# Designing an antibody Fv against a bacterial PqqD family protein

Target sequence: MGDVTGLDATYARDPDFVSRRIADEVIVLPIRKNLGDLESIYTLNEVGARIWELFDGRRSLREIRDILTSEYEVTAQAATGDLAMFVEHLTAIGALTAMER

Starting Fv, numbered sequentially along each chain: VH: EVQLVESGGGLVQPGGSLRLSCAASGFSVSSDAIHWVRQAPGKGLEWVAYIDLVNDRTSYADSVKGRFTISADTSKNTAYLQMNSLRAEDTAVYYCARTRIEKLDFFSSATGLQMDYWGQGTLVTVSS VL: DIQMTQSPSSLSASVGDRVTITCRASQSISDEVAWYQQKPGKAPKLLIYSTDTLYSGVPSRFSGSRSGTDFTLTISSLQPEDFATYYCQQWDIFKWTFGQGTKVEIK

All structures and binding effects here are computed estimates that no experiment has tested.

## Heavy L104N + S108R + L113N, light S50V

Heavy L104 rests on target Y42 and H89, heavy S108 on target F86, and heavy L113 on target I41, while light S50 hydrogen-bonds through its backbone to target K33. What does replacing all four do?

Result: The mutant is predicted to weaken binding greatly, and no reliable complex emerges. Polar groups may suit these largely nonpolar patches poorly, though no single mutation can be blamed. The starting design remains the current lead.

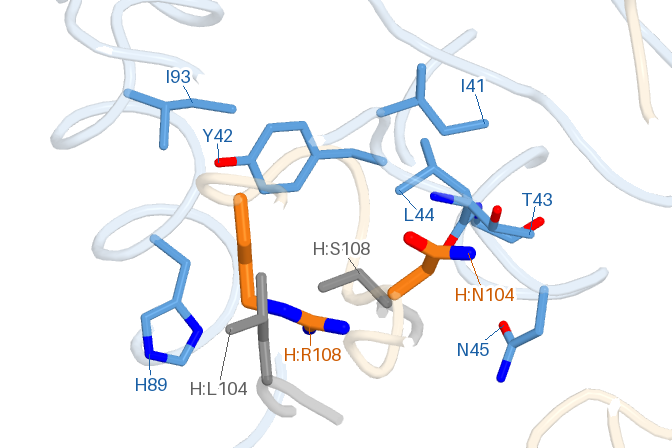
Heavy S108R and L104N laid onto the earlier pose near target Y42 and H89, with old side chains gray, new ones orange and target residues blue. Dashes in these pictures mark polar contacts in a single prediction; the text follows the consensus of the predictions, so the two can differ.

## Heavy A110L

Heavy A110, in CDR-H3, lies against target Y42. How does a larger hydrophobic side chain fare?

Result: Leucine is predicted to weaken binding and is dropped. It still meets Y42, and heavy T111 and light Y49 even gain contacts, so the contacts do not explain the loss.

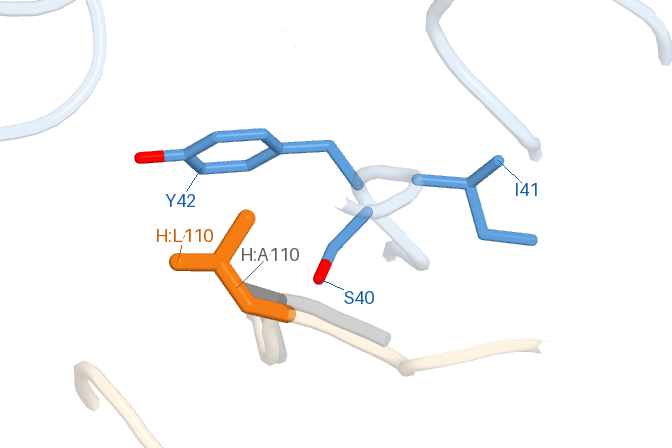
Heavy A110L beside target S40, I41 and Y42.

## Heavy F107T

Heavy F107 pairs its backbone with that of target N45 and sets its ring against target V47, G48, I51, D82 and F86. What happens with threonine here?

Result: This mutation is predicted to weaken binding sharply, leaving no dependable pose, and is discarded. Threonine is probably too small and polar for this mostly hydrophobic pocket between helices.

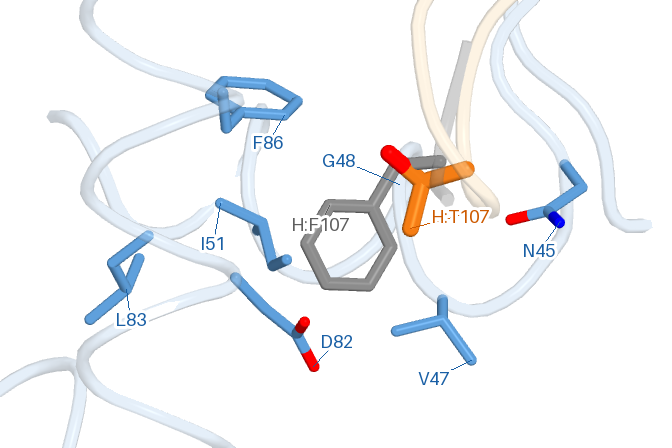
Heavy F107T among target V47, G48, I51 and F86.

## Heavy F107S

How does serine compare with heavy F107, whose ring occupies that same pocket?

Result: Serine is predicted to weaken binding, though less than threonine, and F107 stays. The backbone bond to target N45 survives, but the residue's packing vanishes. Heavy F106 now reaches target V47 and D82, perhaps compensating in part. Why serine outperforms threonine is unclear.

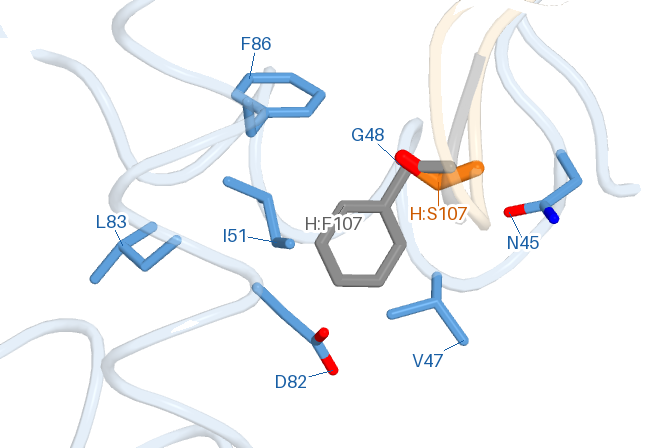
Heavy F107S near target N45, V47 and D82.

## Heavy S108R + G112N, light D31N + E32D

Heavy S108 sits on target F86. The others only graze the target: heavy G112 at S40, light D31 at K33, and light E32 at S40 and I41. What is their combined effect?

Result: Binding is predicted to weaken severely, with no trustworthy pose, so none is kept. Both mutants carrying heavy S108R fare badly, suggesting that a long, charged side chain fits poorly beside target F86, but it is never tested alone.

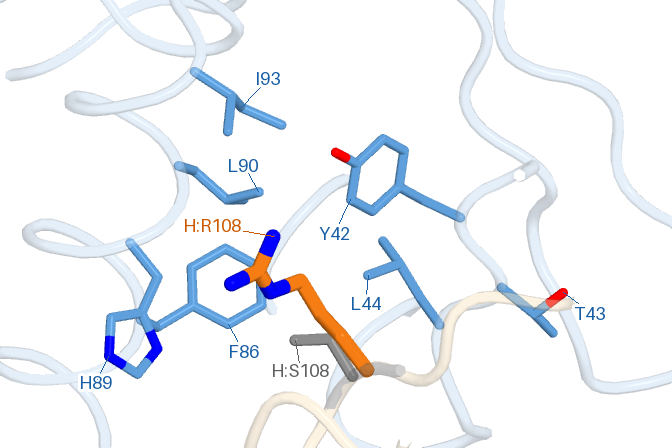
Heavy S108R near target Y42, F86 and L90.

## Heavy R57Y

Heavy R57, in CDR-H2, forms a salt bridge with target E25. What follows from putting tyrosine there?

Result: Tyrosine is predicted to weaken binding greatly, and the complex cannot be placed with confidence. A neutral ring cannot supply the charge that likely secures this strand residue. R57 stays.

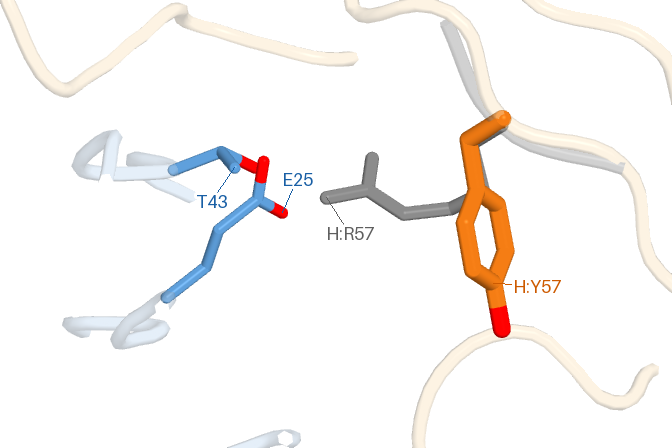
Heavy R57Y laid onto the earlier pose near target E25 and T43.

## Heavy Q114G

Heavy Q114, in CDR-H3, has no consistent contact with the target. What does removing its side chain do?

Result: The mutation is predicted to weaken binding drastically and is set aside. No reliable pose is found, and the contacts offer no explanation.

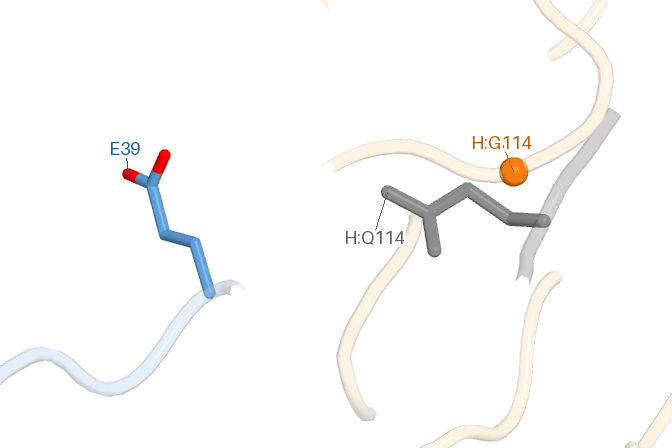
Heavy Q114G near target E39.

## Heavy F106R + F107I, light D31G + S50G

Heavy F106 hydrogen-bonds through its backbone to target N45, and heavy F107 fills the pocket. Light D31 brushes target K33, to which the light S50 backbone bonds. How does this set compare?

Result: It is predicted to weaken binding, leaving the current lead unchanged. Heavy R106 adds a salt bridge to target D82, but heavy I107 no longer packs on target I51 or D82, and both light glycines lose K33. Shallower pocket filling is a plausible cause, though not isolated.

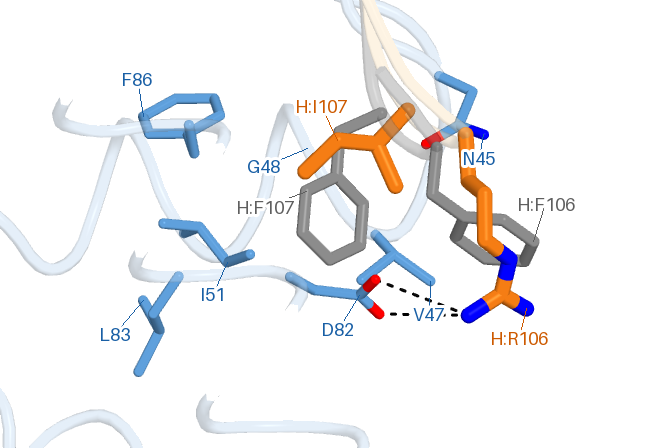
Heavy F107I and F106R near target N45, I51 and D82.

## Heavy Q114R

Heavy Q114 makes no lasting target contact. What does a longer, positive side chain do?

Result: Predicted binding is essentially unchanged, and glutamine stays. Heavy R114 hydrogen-bonds to the backbone of target E39, but a bond to this loop may gain little over one to water.

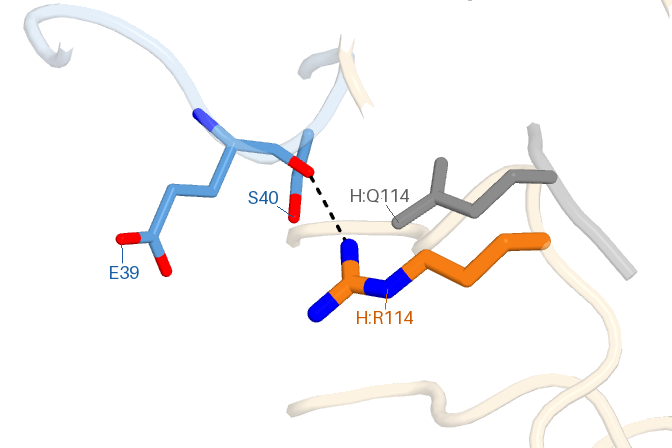
Heavy Q114R near target E39 and S40.

## Heavy F106G, light F94W

Heavy F106 holds target N45 through its backbone, while light F94, in CDR-L3, lies on target I22, I27 and I41. What comes of shrinking one and enlarging the other?

Result: The pair is predicted to strengthen binding and becomes the current lead. Heavy G106 keeps the N45 bond, which needs no side chain. Light W94 trades target I22 for T43, light E32 settles on target I41, and light T53 bonds to target K33. The broader ring may cover these strands better, but either mutation could be responsible.

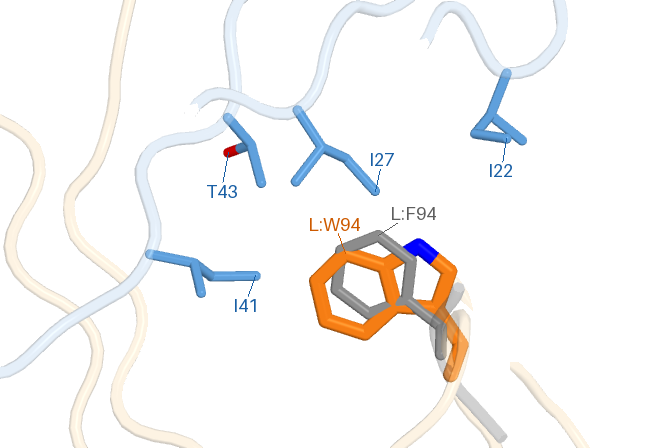
Light F94W against target I22, I27, I41 and T43.

## Heavy G112T

Heavy G112 makes only glancing contact with target S40. How does threonine fare there?

Result: Threonine is predicted to strengthen binding and joins the current lead. It merely skims target E39 and S40, so contacts explain little. A branched side chain may restrict CDR-H3 toward its bound shape.

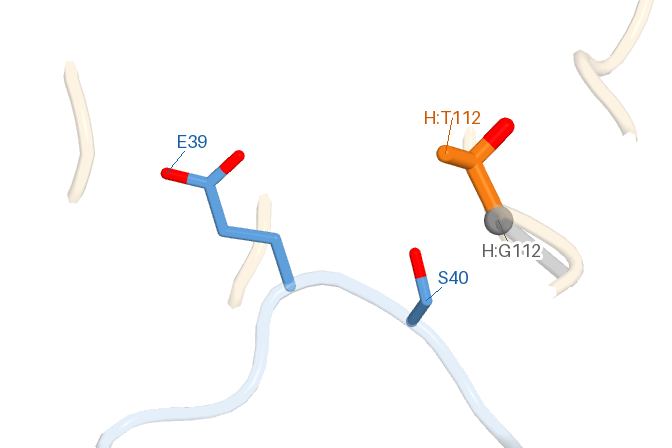
Heavy G112T beside target E39 and S40.

## Heavy F107Y + Q114G, light D52G + I93D

Heavy F107 occupies the pocket, heavy Q114 has no steady partner, light D52 forms a salt bridge with target K33, and light I93 touches target I22. What is the net effect of these four mutations?

Result: Together they are predicted to strengthen binding, and all enter the current lead. Heavy Y107 preserves the pocket contacts, and light D93 still meets I22. The K33 salt bridge disappears, while light S50 and T53 engage target E39 and heavy T111 packs on target I41. Removing a negative charge may ease the approach to E39, but credit cannot be assigned. Heavy Q114G, harmful alone earlier, evidently depends on context.

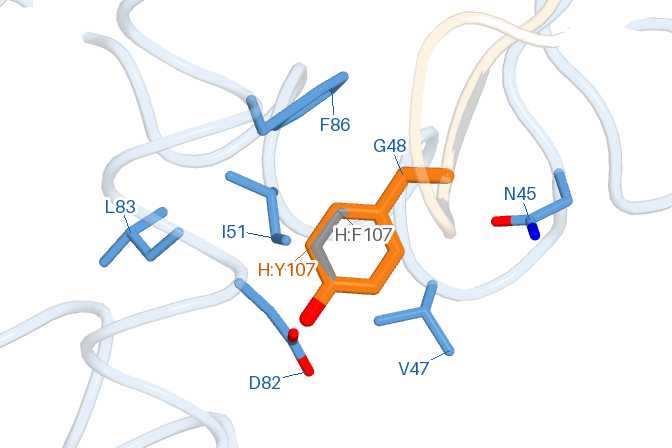
Heavy F107Y among target V47, G48, I51, D82 and F86.

## Heavy R57N + T111E + T112N + L113Y

Heavy R57 pairs with target E25, and heavy T112 skims target E39 and S40. Heavy T111 and L113 flank target I41, with T111 also bonding to it backbone to backbone. How does this mutant compare?

Result: Binding is predicted to weaken greatly, with no credible pose, and the set is rejected. Losing the E25 salt bridge could suffice, as heavy R57Y suggests. A charged glutamate against hydrophobic I41 may add to the cost.

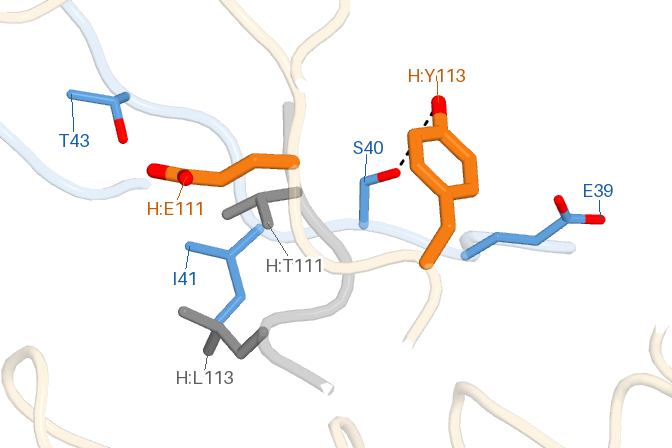
Heavy T111E and L113Y near target S40, I41 and T43.

## Heavy Y107F + S108I, light D93F + W94F

Heavy Y107 fills the pocket and heavy S108 touches target F86. Light D93 meets target I22, and light W94 covers target I27, I41 and T43. What does a more hydrophobic set do?

Result: Predicted binding stays about level, so the current lead stands. Heavy I108 adds target Y42 and L90, and light F93 adds target R20, I27 and L29. However, heavy F107 misses target I51, heavy D105 leaves target F86, and light F94 swaps target T43 for I22. Gains and losses may cancel.

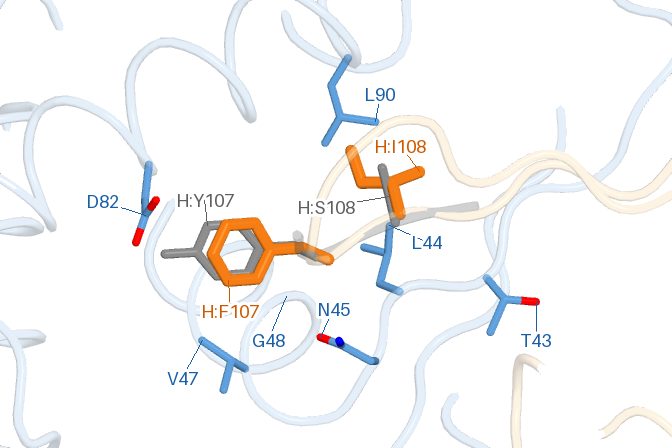
Heavy Y107F and S108I near target V47, D82 and L90.

## Light S50K

Light S50, in CDR-L2, now hydrogen-bonds to the backbone of target E39. What does lysine do here?

Result: Lysine is predicted to weaken binding and is not kept. It packs along target L38 and E39 and bonds to the L38 backbone instead, without forming a salt bridge. Heavy T111 loses its packing on target I41, so the long side chain may disturb the neighboring fit.

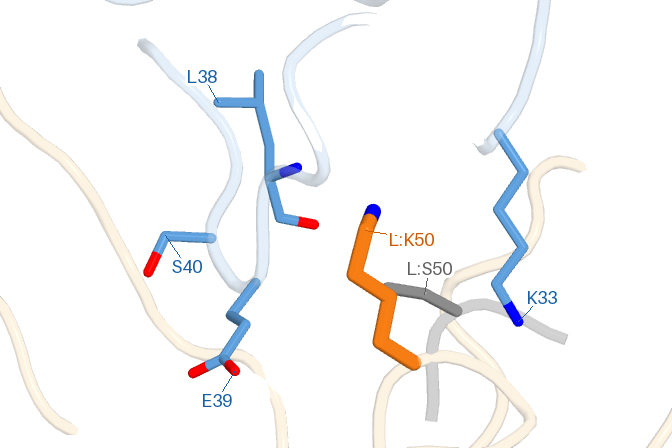
Light S50K near target K33, L38 and E39.

## Heavy S109T + A110L

Heavy S109 pairs its backbone with that of target T43, and heavy A110 rests on target Y42. What happens when both grow?

Result: No clear change in binding is predicted, and neither is adopted. Heavy T109 keeps the backbone bond and heavy L110 adds target S40, while heavy T111 loses its packing on target I41 and light W94 leaves target I27. The earlier penalty for A110L is not apparent, whether because of S109T or the intervening mutations.

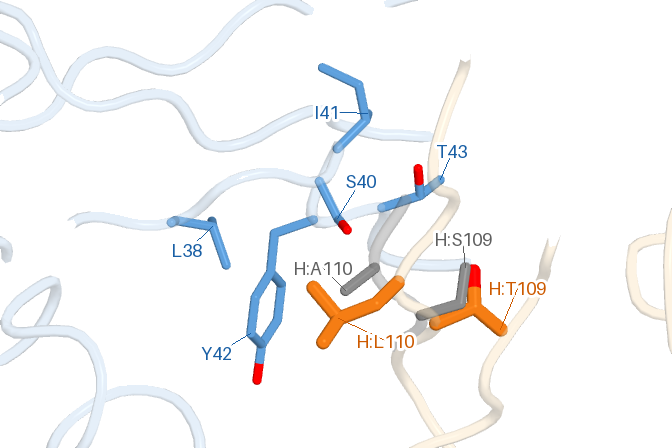
Heavy A110L and S109T along target S40, Y42 and T43.

## The best design

The best design carries heavy F106G + F107Y + G112T + Q114G and light D52G + I93D + F94W. It is predicted to bind far more strongly than the starting Fv, with a confidently modeled interface.

Its sequences are: VH: EVQLVESGGGLVQPGGSLRLSCAASGFSVSSDAIHWVRQAPGKGLEWVAYIDLVNDRTSYADSVKGRFTISADTSKNTAYLQMNSLRAEDTAVYYCARTRIEKLDGYSSATTLGMDYWGQGTLVTVSS VL: DIQMTQSPSSLSASVGDRVTITCRASQSISDEVAWYQQKPGKAPKLLIYSTGTLYSGVPSRFSGSRSGTDFTLTISSLQPEDFATYYCQQWDDWKWTFGQGTKVEIK

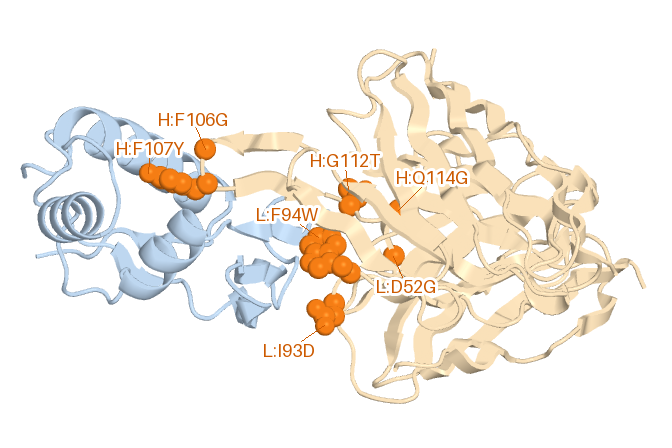
The whole final complex, with the target pale blue, the binder pale orange and side chains that differ from the start as orange spheres.

## What this target wants from a binder

The predictions favor a CDR-H3 that runs along the target's strand, with the backbones of heavy 107, 109 and 111 bonded to target N45, T43 and I41. Heavy 107 does best as tyrosine or phenylalanine in the pocket around target V47, G48, I51 and F86, and heavy 57 as arginine opposite target E25. Heavy L104 and D105 cover target Y42 and H89, while heavy L113 and the aromatic rings at light 91 and 94 cover target I41, the rings also reaching I27.

Threonine is favored over glycine at heavy 112, and heavy 106 can do without a side chain. Small residues suffice at heavy 108 to 110, where added bulk brings no predicted gain.

The predictions argue against small polar residues at heavy 107, loss of the charge at heavy 57 and lysine at light 50. Less certainly, they disfavor arginine at heavy 108 and polar replacements on the hydrophobic patches. Extra contacts alone do not reliably improve predicted binding.